A glutamine on a helix of thioredoxin from Alteromonadales is the hub of this site, with a threonine, two tyrosines and several charged residues nearby. Thioredoxins are small proteins known for disulfide exchange, and the binder here is a helical minibinder of 68 residues.

Target sequence: MAFSMPRGKTITGPVIAQELLTRDAHFYDQYRRYIIDEQEISSLSRIDESYEFVVLFGTWCHDSVREVPRLIKLFERGNKKLQLIGVNTNKEADEKYHLRFTPTLIVYQHGHEIGRIVEKPNQTWTVDILDVISQREN

Starting binder sequence: ESAREKLIRSLAREAGVDPESVRLAVDLLETEEEIERYAEVSADFNRTDPAVLVRILREAFEFKEALQ

Every structure and binding outcome below is computed, and none is measured.

The starting design docks through its third helix. Binder Y38, V41, S42 and F45 surround that glutamine, target Q18, while binder E34 and R37 lie against target T22 and binder D44 reaches target Y31 and R77. Each round substitutes binder residues in the baseline, meaning the best design so far.

Round 1 checks L28->V, L29->F, A60->G and F63->I in silico, and the set looks like a downgrade. Binder L28 and L29 only graze target R23 and T22, and the other positions lie away from the interface. The variant cannot be docked reliably, so contacts offer no explanation, though glycine in a helix may loosen the binder's fold.

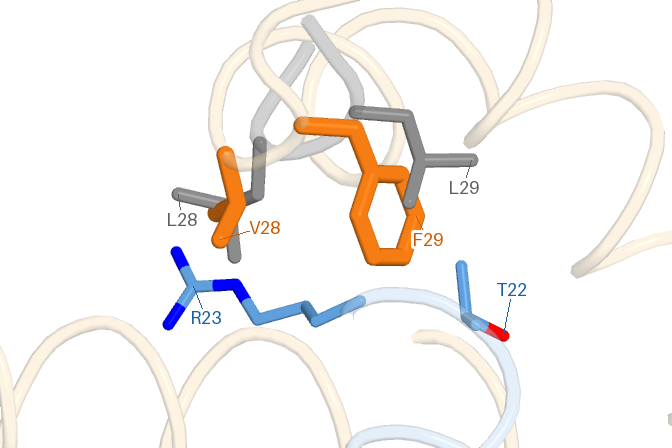
L28->V and L29->F beside target T22 and R23, with old side chains gray, new ones orange and target residues blue. In every panel, a dashed line is a polar contact in that particular model; the text counts only contacts that most of the models share.

In round 2, the variant with E30->W, E34->Q, R37->V and E59->V has lower predicted affinity. In the baseline, binder R37 hydrogen bonds to the backbone of target T22 and rests against T22, A25 and Y28, while binder E34 also meets T22. Valine cannot make that side-chain hydrogen bond, which may contribute, but the variant has no dependable placement to confirm it.

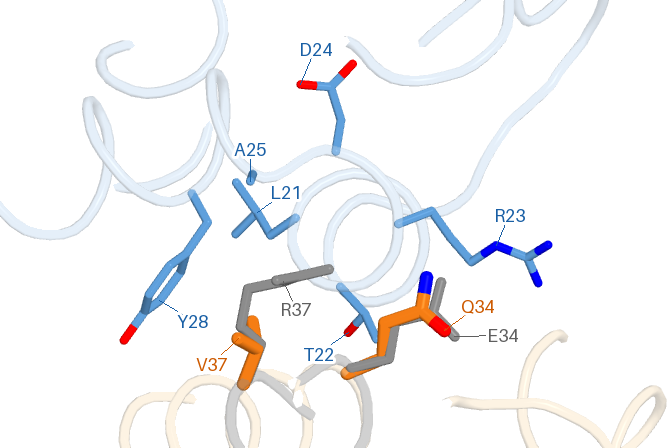
R37->V and E34->Q with target L21, T22, R23, D24, A25 and Y28.

Round 3 pairs F45->I with E59->I, which is predicted to be unfavorable for binding. Binder F45 nestles among target A17, Q18, Y31, I72 and E76, whereas binder E59 has no lasting target contact. The modelled complex becomes uncertain, plausibly because a short, branched side chain cannot cover the same surface as the ring.

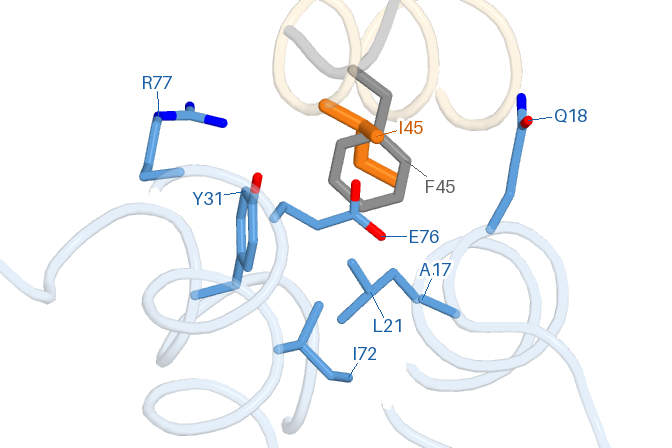
F45->I among target A17, Q18, L21, Y31, I72, E76 and R77.

When you put E34->P and F63->Y into the binder in round 4, predicted affinity falls sharply. Binder E34 touches target T22 in the baseline, and binder F63 is off the interface. No convincing docking emerges. Proline lacks a backbone NH and may distort the helix facing the target, although the tyrosine could share the blame.

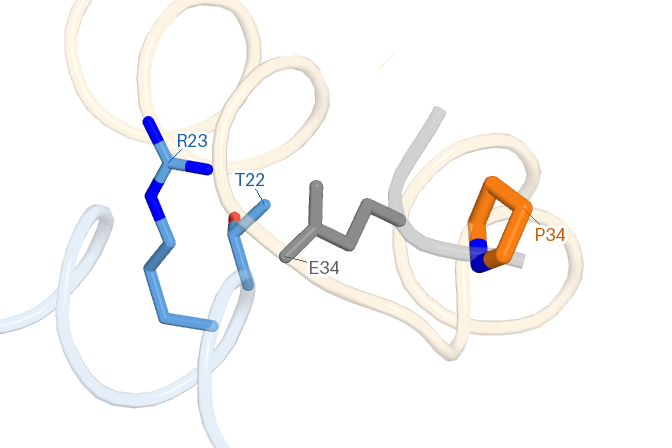
E34->P near target T22 and R23, with the variant laid onto the earlier design's pose.

In round 5, D44->T with I56->T is expected to weaken the complex. Binder D44 hydrogen bonds to target Y31 and forms a salt bridge with target R77, which neutral threonine cannot do. The substitution at binder I56, away from the target, may also cost some internal packing. The variant's placement is too uncertain to separate these ideas.

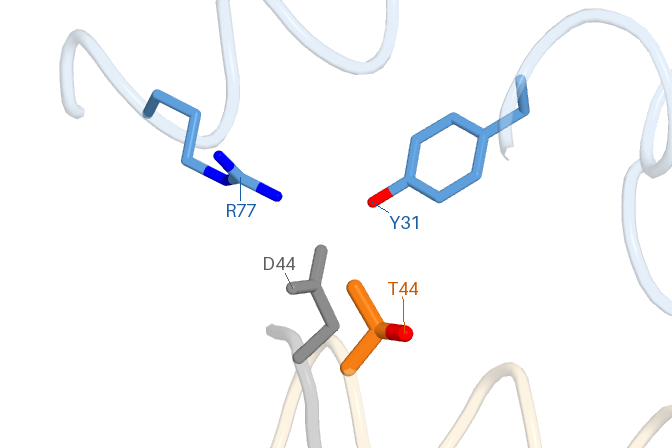
D44->T beside target Y31 and R77.

Round 6 tests L24->I, L28->F, S42->A and E65->L in silico, and together they look like a large upgrade. Binder I24 settles against target Q18 and E19, where leucine had no regular contact. Binder F28 spreads over target E19, T22 and R23, where leucine only brushed R23. Binder A42 gives up serine's hydrogen bond to Q18, but binder S21 now hydrogen bonds to that glutamine, including through backbone. Binder L65 stays off the target.

Some third-helix contacts lapse, including binder Y38 with target Q18. The likely gain is that the second helix joins the interface, though no single substitution can take the credit. This variant becomes the baseline.

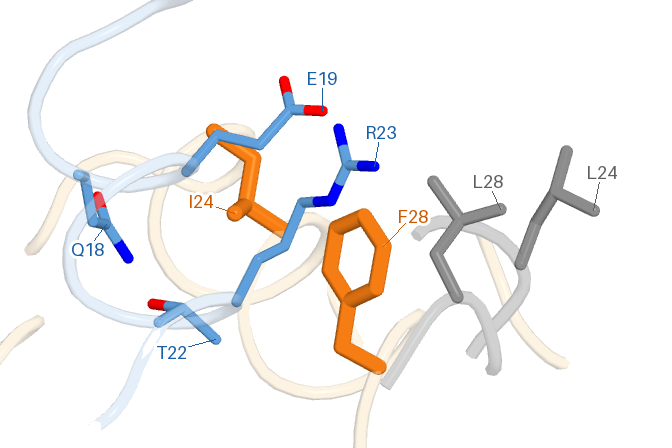
L28->F and L24->I against target Q18, E19, T22 and R23.

In round 7, the variant with F28->L and L29->A shows increased predicted affinity. The restored binder L28 keeps target T22 and R23 but lets go of E19, and position 29 is off the target before and after. Binder D44 gains a hydrogen bond and packing with target Y28, while binder R37 loses its hold on target T22, A25 and Y28. The ring at binder position 28 thus appears dispensable. Both substitutions carry forward.

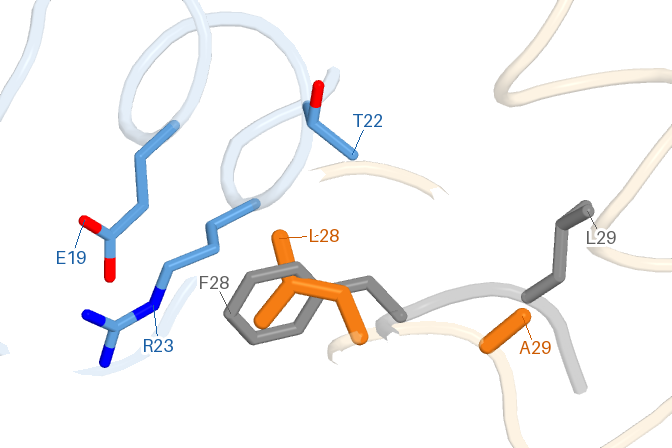
F28->L and L29->A near target E19, T22 and R23.

Round 8 combines S21->D and R47->L, a pair predicted to be strongly unfavorable for binding. Binder S21 hydrogen bonds to target Q18, and binder R47 lies against target R77 despite their like charges. Removing that repulsion might seem helpful, yet the variant finds no reliable docking. Aspartate may be a poor fit in the serine's place, or the long arginine may supply useful contact.

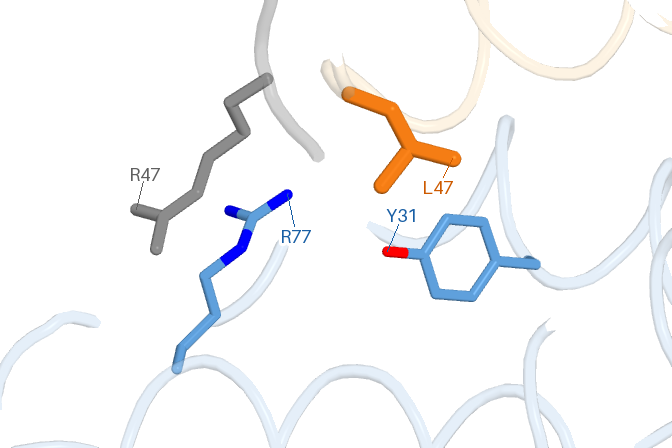
R47->L near target Y31 and R77, with the variant laid onto the earlier design's pose.

When you put S21->N, L28->V, Y38->I and R47->V into the binder in round 9, modelled affinity drops steeply. Binder N21 only skims target Q18, losing serine's hydrogen bonds, and binder V47 no longer reaches the target. Binder V28 trades target T22 for E19, while binder I38 stays on T22. Binder D44 also loses target Y28 and Y31, and new contacts around T22 apparently do not compensate. Positions 21 and 47 change together in both this round and the previous one, so their effects remain entangled.

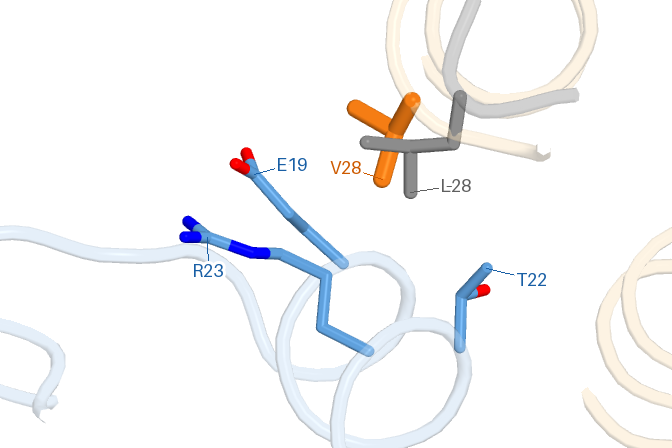
L28->V beside target E19, T22 and R23.

In round 10, I24->T with N46->S is expected to weaken the complex greatly. Binder I24 covers target I16, Q18 and E19, whereas the smaller, more polar threonine keeps only Q18 and E19. Binder N46 grazes Q18, and serine loses even that. Binder L28 picks up target E19, but the lost hydrophobic contact with I16 is a plausible cost.

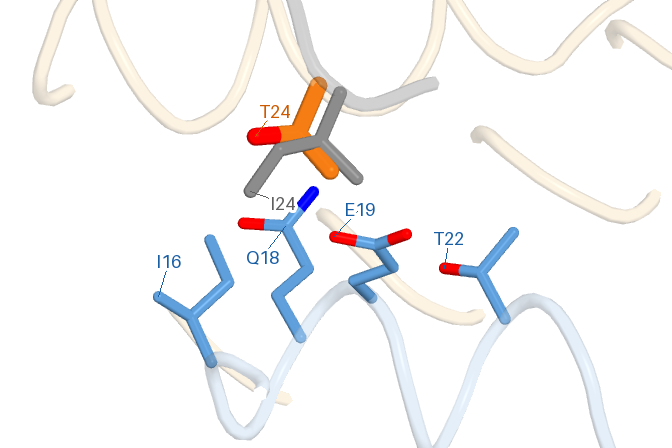
I24->T with target I16, Q18, E19 and T22.

Round 11 checks Y38->T and D44->F in silico, and the pair looks like a major downgrade. Binder T38 touches target T22, as tyrosine does. Binder F44 lies against target Y31 and R32 but abandons Y28, whose hydrogen bond a phenyl ring cannot keep. Binder I24 also loses target E19 as binder L28 gains it. Together with round 5, this suggests that aspartate's polar contacts matter at position 44.

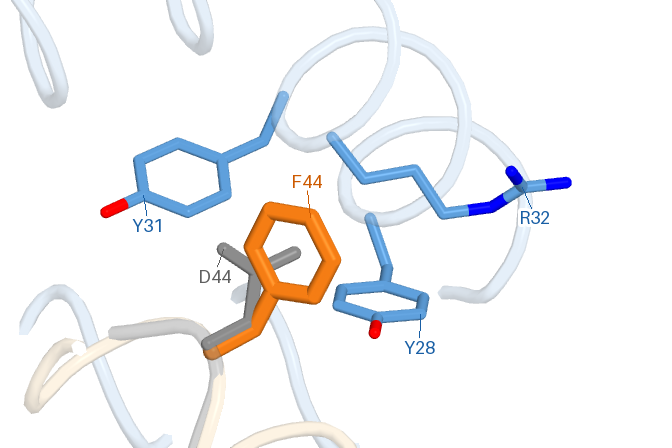
D44->F among target Y28, Y31 and R32.

In round 12, the variant with Y38->N and A51->E gains predicted affinity. Binder N38 keeps the contact with target T22 using a much smaller side chain, and position 51 remains off the target. Binder L28 adds target E19, and binder N46 now hydrogen bonds to target Q18. Less bulk at position 38 may let the helices seat better, but the equally compact threonine is part of a losing pair, and E51 may contribute indirectly. This variant is the new baseline.

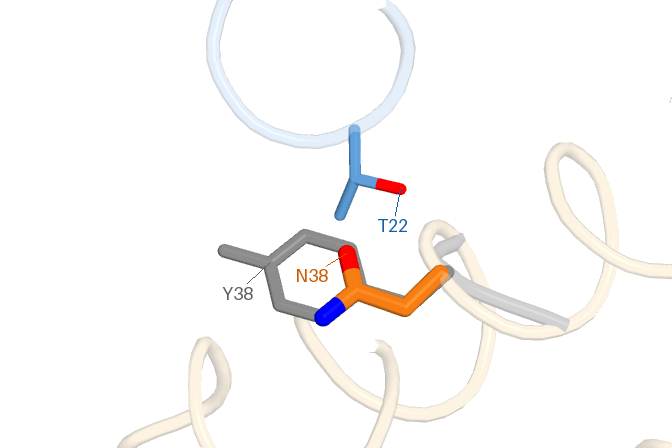
Y38->N next to target T22.

Round 13 brings R4->L and N38->F, predicted to be unfavorable for binding. Position 4 is away from the target either way, and binder F38 meets target T22 just as asparagine does. Binder V41 gains T22, but binder N46 loses its hydrogen bond to target Q18. That bond is also absent with tyrosine at position 38, so a ring here may interfere with it.

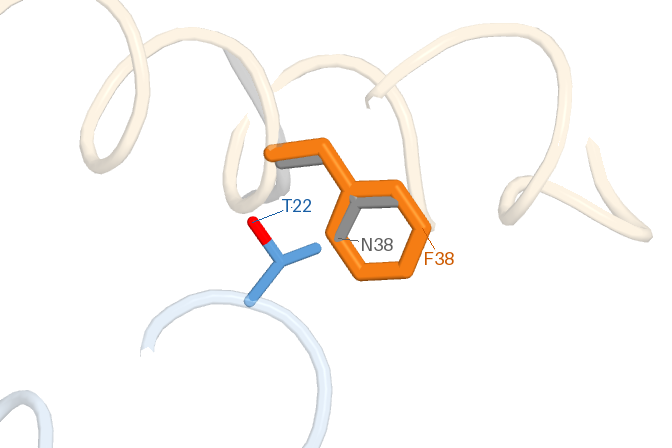
N38->F next to target T22.

When you put E20->F and F45->Y into the binder in round 14, computed affinity falls a long way. Binder E20 rests on target I16, and binder F45 sits among target A17, Q18, L21, Y31 and E76. Neither replacement holds a consistent contact. The binder shifts, losing hydrogen bonds from its S21 to target Q18 and from its D44 to target Y28. The pocket may have no room for tyrosine's hydroxyl, although F20 could also drive the movement.

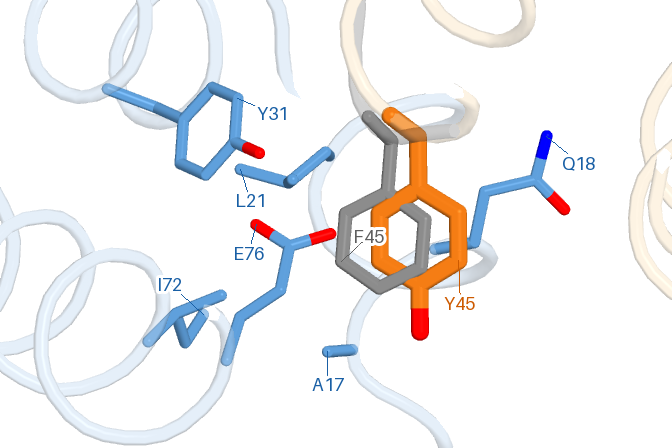
F45->Y among target A17, Q18, L21, Y31, I72 and E76.

In round 15, L28->E with V41->I is expected to leave the complex about as strong as before. Binder E28 keeps leucine's contacts with target T22 and R23 and adds a salt bridge to R23, but also sits near the negative target E19. Attraction and repulsion may cancel. Binder I41 retains target L21 and Y28 and adds T22. The baseline stays as it is.

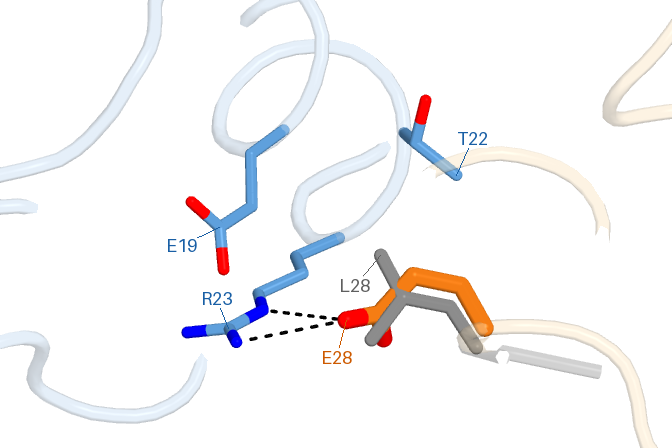
L28->E beside target E19, T22 and R23.

Round 16 tests A25->N and F45->L in silico, and the result looks like a severe downgrade. Position 25 brushes target Q18 with either side chain. Binder L45 keeps Q18 and E76 but loses phenylalanine's contacts with target A17, L21 and Y31, suggesting an underfilled pocket. Binder I24 and N46 come away from Q18, and binder R37 moves against target Y28 as binder D44 loses its packing there. These substitutions are dropped.

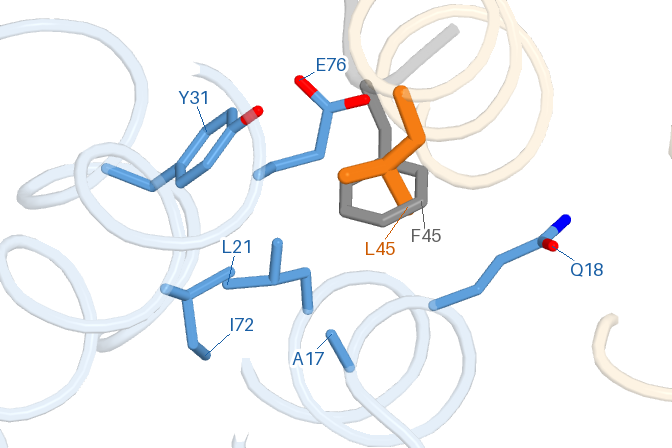
F45->L among target A17, Q18, L21, Y31, I72 and E76.

The best design overall comes from round 12. It carries L24->I, L29->A, Y38->N, S42->A, A51->E and E65->L, has a confidently modelled interface, and is predicted to bind far better than the start.

Final binder sequence: ESAREKLIRSLAREAGVDPESVRIAVDLAETEEEIERNAEVAADFNRTDPEVLVRILREAFEFKLALQ

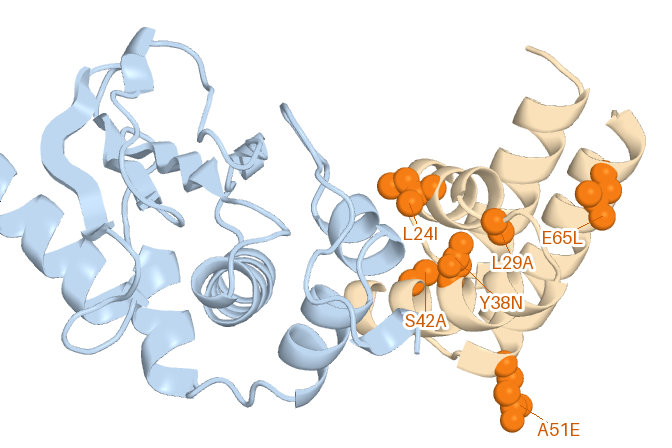
The whole final complex, with the target pale blue, the binder pale orange and side chains that differ from the start as orange spheres.

The predictions favor a binder that holds target Q18 between two helices, with serine at binder position 21 and asparagine at 46 providing hydrogen bonds. They favor isoleucine at 24 against target I16, Q18 and E19, and phenylalanine at 45 in the pocket lined by target A17, L21 and Y31. Aspartate at binder position 44 suits the target's tyrosines, and valine or isoleucine at 41 covers target L21 and Y28. Asparagine is the preferred residue at 38, beside target T22. Binder position 28 is more tolerant, with leucine a sound choice and glutamate comparable when paired with I41. Binder R47 is worth keeping, since it forms a salt bridge with target E76 in the final model despite lying near target R77.

The predictions disfavor replacing binder F45, even with tyrosine, as well as removing the carboxylate at 44, shrinking 24 to threonine, changing S21 and R47 together, returning a ring to 38 or putting proline into the third helix. Every round changes more than one residue, so these preferences are inferences from combinations.